# Fitting a minibinder to the DsbD N-terminal domain

A surface made of strands and loops poses a mixed chemical problem. A binder must cover its hydrophobic patches while accommodating nearby charges and replacing the water it strips from exposed backbone. The target here is a betaproteobacterial protein containing the N-terminal domain of the thiol:disulfide interchange protein DsbD, and the binder is a helical miniprotein of 94 residues.

Target sequence: MNKQRRVILAGLAALPFSRMASAQEVSLLPAEQAFLIGARQDGPGRIALDFRIAPGYILYRDRFAFASDAPLVKLVNPRFPLPAEKFDKVLEKQVAYYEGRLTVGLDVIGQPQPFRLKVQVQGCAVEAGVCYPPYTKEFQVPALSKKGG

Starting binder: QYALFDKKEYARKTKYYKKLFDKFIKELKKKVEEEGDDEDDDEVIAILERRLIYVINYITFLVPDDEELDEEEFFKVMNRYYKVVKEKYKKAKQ

Computed backbone of the complex, before any changes:
Amino acid sequence: MNKQRRVILAGLAALPFSRMASAQEVSLLPAEQAFLIGARQDGPGRIALDFRIAPGYILYRDRFAFASDAPLVKLVNPRFPLPAEKFDKVLEKQVAYYEGRLTVGLDVIGQPQPFRLKVQVQGCAVEAGVCYPPYTKEFQVPALSKKGG
Amino acid sequence: QYALFDKKEYARKTKYYKKLFDKFIKELKKKVEEEGDDEDDDEVIAILERRLIYVINYITFLVPDDEELDEEEFFKVMNRYYKVVKEKYKKAKQ
């Protein structure tokens, strides 16, 4: 309750409702800043995906996804580090998650050719309990040659 | 499974849960107006309304398709979420 003793109801429409919502969400990072994703070759036919998660944010282990736009290039054998677990009191379910940093290993098999790699994650701002829609980042991957394989 | 999520199914689930969210907020506002026992309720409801898309994303993506919530289950989840937001709001004031 502060100082709104001067309630002038007729003037209530001066501020749009959407501006009040924006003001509350200014403290939240956009997904591309909260969830930094990088990709690098980590050996023959191998990609390492590096994730840097902003303080106060998490990524859910079960919401990682990967796709290739080239049908003859297959993404297989993702290798995830051991996640943390917590009980989500709102959903009353055990959830597995990451915070800080992690690296996911991914194998690339099939015809060596350039392709676009899509990496998709989902996470939340932990303190607010506010979750982001799936965030997708794309990487152009050159042919991982036989020398690399 | 590590396939990209289905955009069509996401849109369907988002529309479904948004409808339930709007109903929940309407009933909560009515209850607060009739029973008015906590002055913070109006602000906490406003926080939920501002967070509409984030709340829907939270439920849509953490609840598996084969466990889709009916209205009663959704309202229970939302009441717990409301209590969490209210508790955090009160702590931030003190």
């Amino acid at each position: 309750m502060n100082k709104q003793r001067r309630v002038i109801l007729a003037g209530l429409a001066a501020l749009p409702f959407s501006r009040m919502a924006s003001a509350q969400e200014v403290s939240l990072l956009p997904a591309e800043q909260a969830f930094l994703i990088g990709a690098r070759q980590d050996g023959p036919g191998r990609i390492a995906l590096d994730f840097r998660i902003a303080p106060g944010y998490i990524l859910y282990r079960d919401r990682f996804a990967f796709a290739s736009d080239a049908p003859l290039v297959k993404l297989v054998n993702p290798r995830f580090p051991l996640p943390a677990e917590k009980f989500d009191k709102v959903l009353e379910k055990q959830v597995a998650y990451y915070e800080g940093r992690l690296t996911v290993g991914l194998d690339v098999i099939g015809q060596p050719q350039p392709f676009r790699l899509k990496v998709q994650v989902q996470g939340c701002a932990v303190e607010a309990g506010v979750c982001y829609p799936p965030y997708t980042k794309e990487f152009q991957v050159p042919a991982l040659s036989k020398k690399g394989g | 499974q590590y396939a990209l999520f289905d955009k069509k199914e996401y849109a369907r689930k988002t529309k479904y849960y948004k409808k339930l969210f709007d109903k929940f907020i309407k009933e909560l506002k009515k209850k607060v107006e009739e029973e008015g026992d906590d002055e913070d309720d109006d602000e906490v409801i406003a926080i939920l309304e501002r967070r509409l898309i984030y709340v829907i994303n939270y439920i849509t993506f953490l609840v598996p398709d084969d466990e889709e919530l009916d209205e009663e289950e959704f309202f229970k989840v939302m009441n717990r979420y409301y209590k969490v937001v209210k508790e955090k709001y009160k702590k931030a004031k003190q």

All structures are computer models, and binding effects are predicted from them, not measured. Each trial makes one mutation in the reference, the best binder so far.

## The N-terminal loop and helix 2

Binder Leu4 rests against target Ala65, Ala67, Lys118 and Gln120. Does L4S gain or lose affinity?

It is predicted to lose affinity, so leucine stays. The variant cannot be placed reliably on the target. Serine is probably too small and polar to cover this patch.

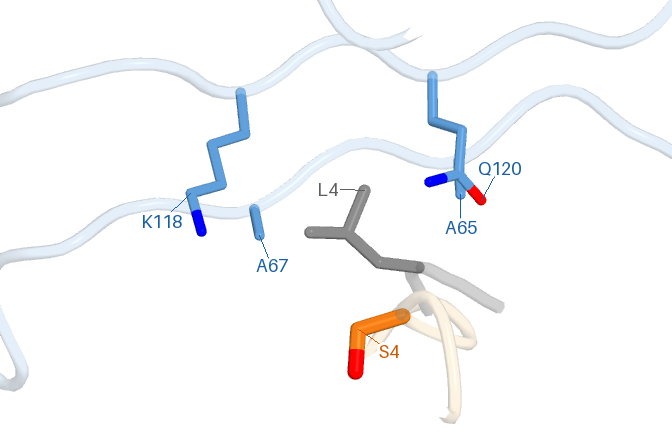
L4S, with the old side chain gray, the new one orange, and target Ala65, Ala67, Lys118 and Gln120 blue. Only one of the repeated predictions is pictured each time, with dashes for its possible hydrogen bonds; a bond that most other predictions lack is treated as absent in the text.

In helix 2, binder Asn57 lies against target Cys131, Tyr132 and Pro133. Say we introduce N57D: gain, loss or no real change?

A predicted loss, and asparagine is kept. No dependable bound arrangement emerges. Since the two side chains have similar shapes, the likely cost is burying a negative charge.

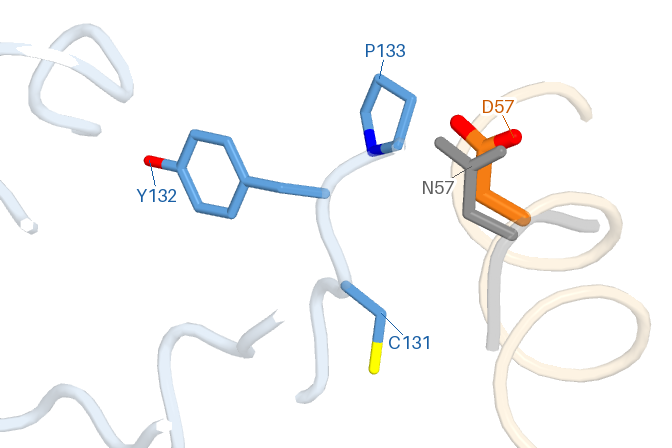
N57D beside target Cys131, Tyr132 and Pro133.

Binder Leu52, also in helix 2, makes no lasting contact with the target. Is L52Q worth synthesizing for tighter binding?

Probably not, as modelled binding is about the same. Glutamine finds no partner either, and the reference stands.

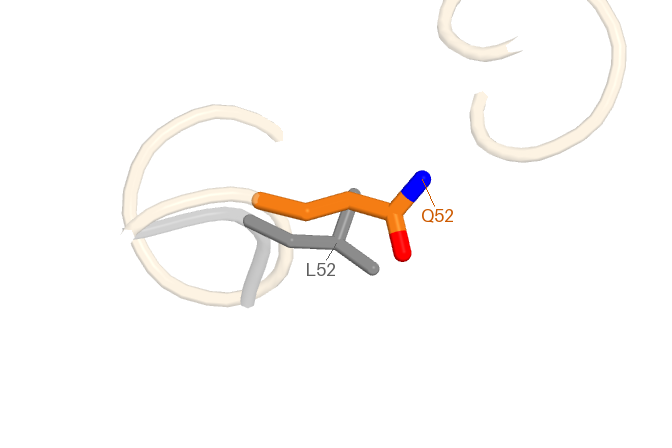
L52Q, with no target residue near enough to show.

In the binder's N-terminal loop, Tyr2 hydrogen-bonds to target Arg61, pairs its backbone with Phe66, and leans on Phe66, Pro78 and Phe80. Should Y2N count as a downgrade?

No, it is predicted to be a lateral move and is not adopted. Asn2 only grazes target Phe64 and Ala65, and the binder shifts. Its Leu4 trades target Ala67 for Arg63, while its Phe5 gains Ala65 and Phe66 but loses Pro134 and a backbone bond to Gln120. The new contacts may offset those lost.

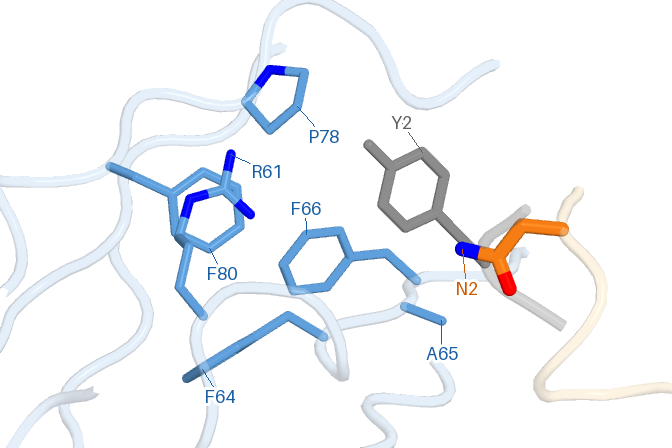
Y2N among target Arg61, Phe64, Ala65, Phe66, Pro78 and Phe80.

## The margins of the interface

Binder Arg50, in helix 2, has no consistent target partner. What is the verdict on R50K?

Indifferent: predicted binding hardly changes, and arginine stays. Lysine preserves the charge and merely brushes target Met20.

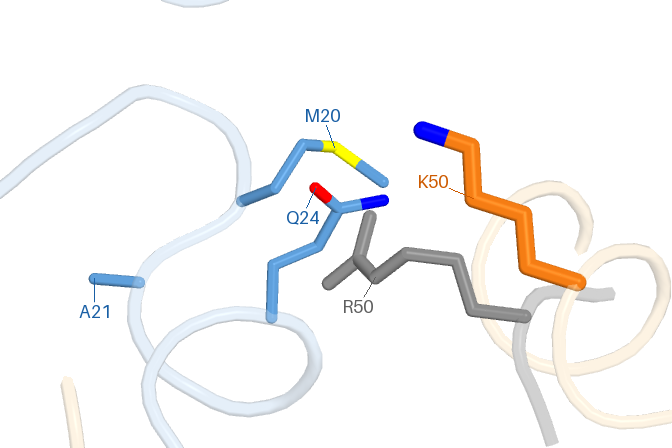
R50K near target Met20, Ala21 and Gln24.

Binder Lys88, in helix 3, likewise lacks a regular contact. Can K88S be regarded as beneficial?

No, it is computed to be inconsequential and is left out. The binder repositions and its Ser88 meets target Phe17, but so small a side chain probably buries little of that ring.

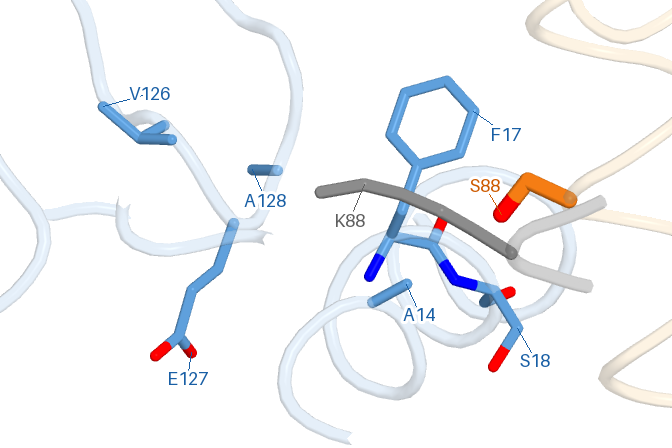
K88S with target residues including Phe17, Ser18 and Glu127.

Binder Glu39 sits in a loop with no firm hold on the target. Does E39F gain or lose affinity?

Neither, by prediction, so the reference is unchanged. Phenylalanine finds no stable contact. Elsewhere, binder Arg51 gains a salt bridge to target Glu25, without evident benefit.

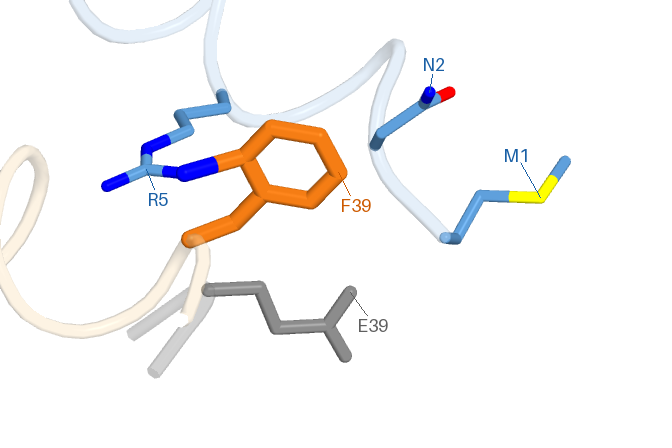
E39F with target Met1, Asn2 and Arg5.

## Around target Val130 and Pro134

Binder Phe5, in the N-terminal loop, touches target Gln120 and Pro134 and hydrogen-bonds to Gln120 through its backbone. Suppose we make F5L: gain, loss or no real change?

No real change is predicted, and the mutation is set aside. Leucine keeps the backbone bond and the Pro134 contact but no longer packs against Gln120. The aromatic ring appears dispensable.

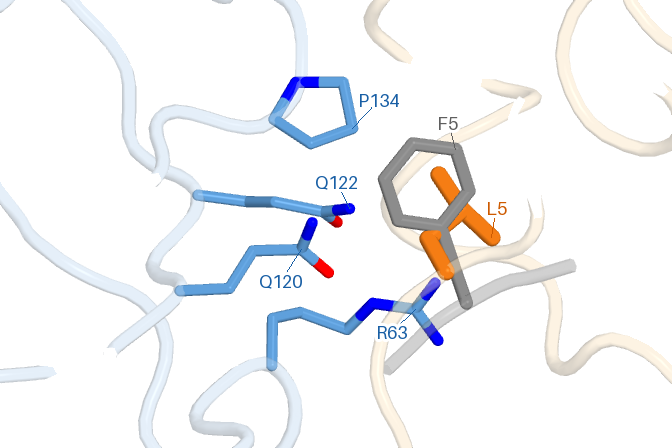
F5L beside target Arg63, Gln120, Gln122 and Pro134.

Binder Tyr54, in helix 2, rests on target Val130. Is Y54S worth making if the goal is tighter binding?

Yes, it is expected to bind better and becomes the reference. Ser54 still touches Val130 and adds a hydrogen bond to the backbone of target Cys131. A hydroxyl held close to the helix can probably meet a backbone group that tyrosine's distant hydroxyl misses.

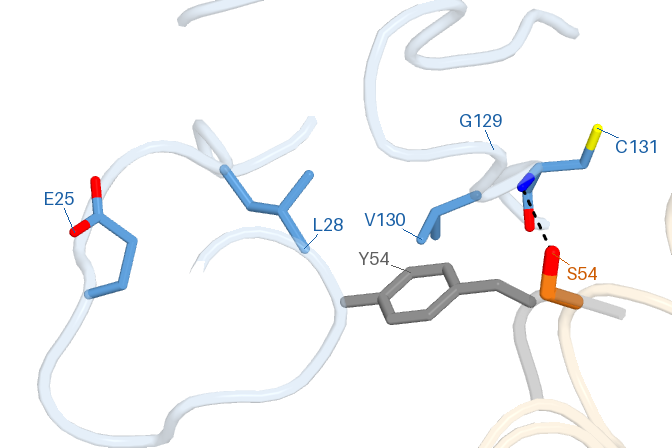
Y54S with target residues including Gly129, Val130 and Cys131.

## The ends of helices 2 and 3

Binder Ala92, late in helix 3, has no persistent target contact. Should A92V be considered a downgrade?

No, modelled binding is essentially level, and alanine stays. The binder settles differently, but valine also fails to engage the target.

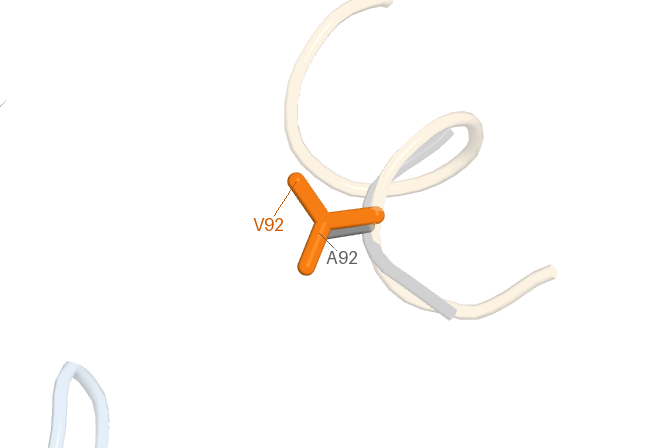
A92V, with the old binder overlaid on the new pose and no target residue close enough to draw.

At the end of helix 2, binder Leu62 touches target Tyr60 and Leu91 and makes a backbone hydrogen bond to Lys93. What is the verdict on L62S?

Indifferent in the predictions, so leucine is retained. Serine keeps Leu91 and the backbone bond but gives up Tyr60. As the binder shifts, its Val77 leaves target Leu91 and its Asp65 forms a salt bridge with target Arg63, which may repay the lost packing.

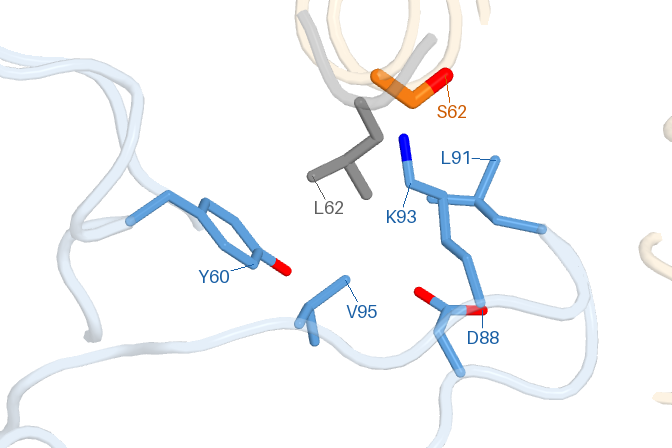
L62S among target Tyr60, Asp88, Leu91, Lys93 and Val95.

Back at binder Ala92, which has no regular partner, can the longer side chain of A92M be called beneficial?

No, its predicted effect is negligible, and it is not carried forward. Methionine just skims target Phe17, the binder moves, and its Tyr2 loses the hydrogen bond to target Arg61.

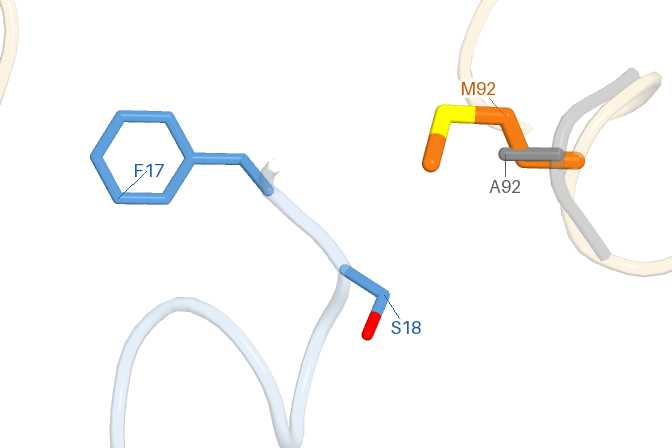
A92M near target Phe17 and Ser18, with the old binder overlaid on the new pose.

## The N-terminal loop along the target's strands

Binder Phe5 lies against target Gln120 and Pro134, with its backbone bonded to Gln120. Does F5V gain or lose affinity?

It makes a large predicted gain and joins Y54S in the reference. Valine keeps the same contacts, so these do not explain the result. Its branching next to the backbone may favor an extended conformation suited to the neighboring strand, an advantage that leucine and phenylalanine would offer less of.

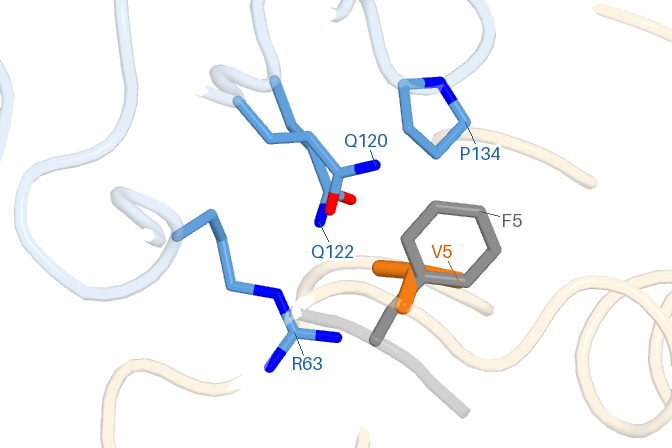
F5V beside target Arg63, Gln120, Gln122 and Pro134.

Binder Tyr2 pairs its backbone with target Phe66 and nestles against Phe66, Pro78 and Phe80. Say we remove its hydroxyl with Y2F: gain, loss or no real change?

No real change is computed, and tyrosine stays. Phenylalanine preserves these contacts and adds target Phe64, suggesting that the hydroxyl contributes little overall.

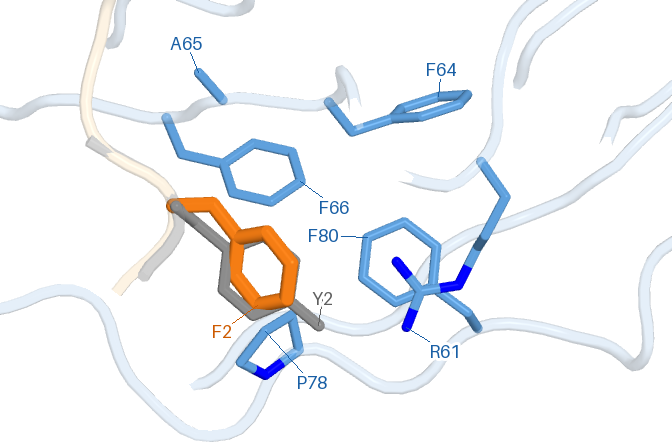
Y2F with target residues including Phe64, Phe66, Pro78 and Phe80.

## The binding face of helix 2

Binder Phe61 spans target Tyr60, Gln122, Tyr132, Pro133 and Pro134, and its backbone hydrogen-bonds to Arg63. Is F61I worth synthesizing?

Likely so: predicted binding improves, and this variant becomes the reference. Isoleucine keeps Tyr60, Gln122 and the Arg63 bond, and touches target Cys131 in place of Tyr132 through Pro134. Elsewhere, binder Tyr10 gains a hydrogen bond to target Gln122, binder Leu62 reaches target Asp88, and binder Asp65 forms a salt bridge with target Arg63. The smaller hydrophobic side chain may let its neighbors seat more closely.

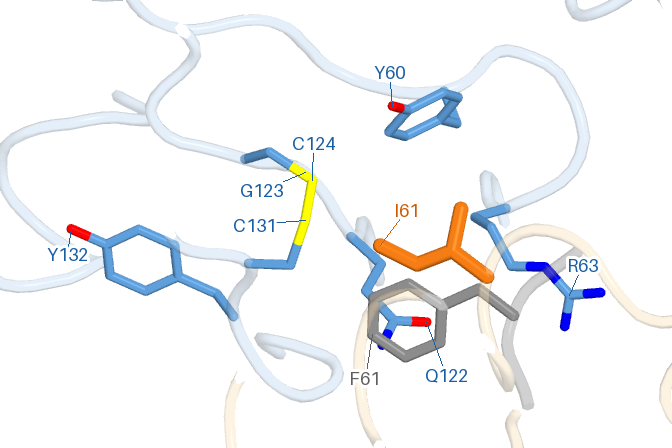
F61I with target residues including Tyr60, Arg63, Gln122 and Cys131.

Binder Leu62 now contacts target Tyr60, Asp88, Leu91 and Val95, with its backbone bonded to Lys93. Should L62K be considered a downgrade?

Yes, it is predicted to bind more weakly and is dropped. Lysine keeps the packing partners and forms a salt bridge with Asp88. However, the binder shifts, losing both the Lys93 bond and the backbone bond from its Ile61 to target Arg63. The ion pair apparently cannot repay those losses and the cost of partly burying a charge.

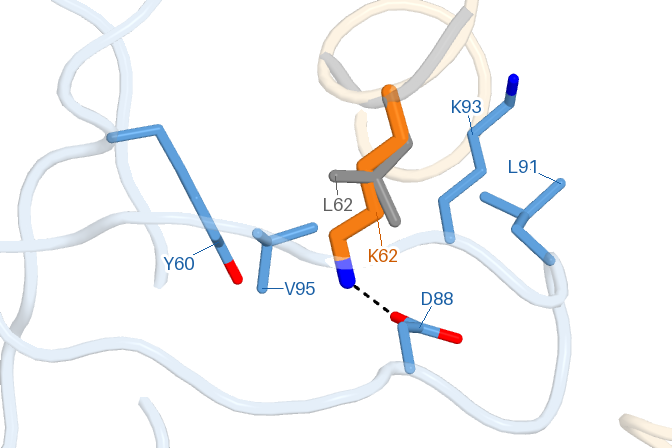
L62K among target Tyr60, Asp88, Leu91, Lys93 and Val95.

Binder Ser54 touches target Val130 and hydrogen-bonds to the backbone of Cys131. What is the verdict on S54I?

Unfavorable: modelled binding weakens, so serine stays. Isoleucine still meets Val130 but has no hydroxyl for Cys131, and binder Tyr10 loses its bond to target Gln122. As with tyrosine here, packing alone seems less useful than a short side chain that also bonds to backbone.

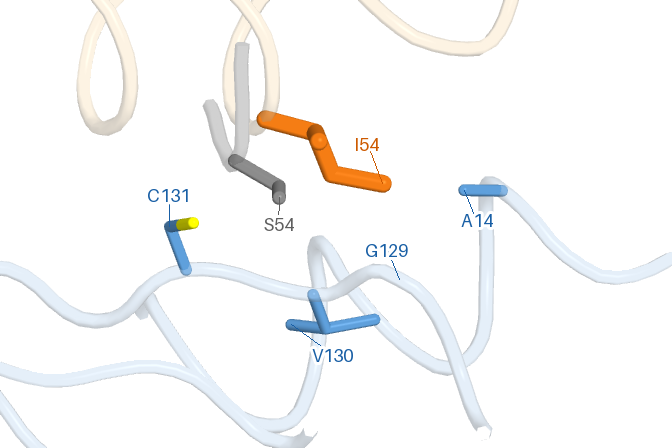
S54I beside target Ala14, Gly129, Val130 and Cys131.

## The whole interface

The best design overall carries F5V+Y54S+F61I. Its interface is modelled with confidence, and it is predicted to bind far better than the start.

Final binder: QYALVDKKEYARKTKYYKKLFDKFIKELKKKVEEEGDDEDDDEVIAILERRLISVINYITILVPDDEELDEEEFFKVMNRYYKVVKEKYKKAKQ

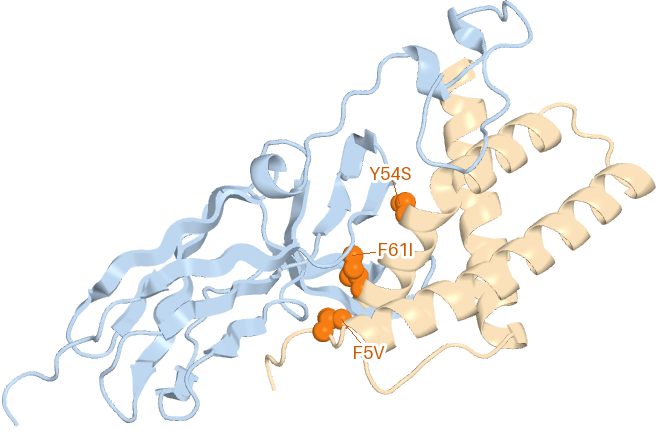
The final complex, with the target pale blue, the binder pale orange and the side chains of F5V+Y54S+F61I as orange spheres.

The predictions favor a binder that grips with both its N-terminal loop and helix 2. In the loop, they favor hydrophobic Leu4 over target Ala65 and Ala67, and compact, branched Val5 beside target Gln120 and Pro134. Binder position 2 is more forgiving.

On helix 2, they favor small, polar Ser54 and neutral Asn57, both bonded to the backbone of target Cys131, along with aliphatic Ile61. Position 62 accepts leucine or serine. Binder Tyr58, Val77, Arg80 and Tyr81 cover target Asp88 and Val90 through Glu92, though no trial tests their importance.

The changes to avoid, on these predictions, are serine at 4, a negative charge at 57, lysine at 62, and bulky residues that forfeit the hydrogen bond at 54. The mutations tried at the margins offer no predicted gain. This target appears to reward compact, well-fitted side chains at positions that already touch it.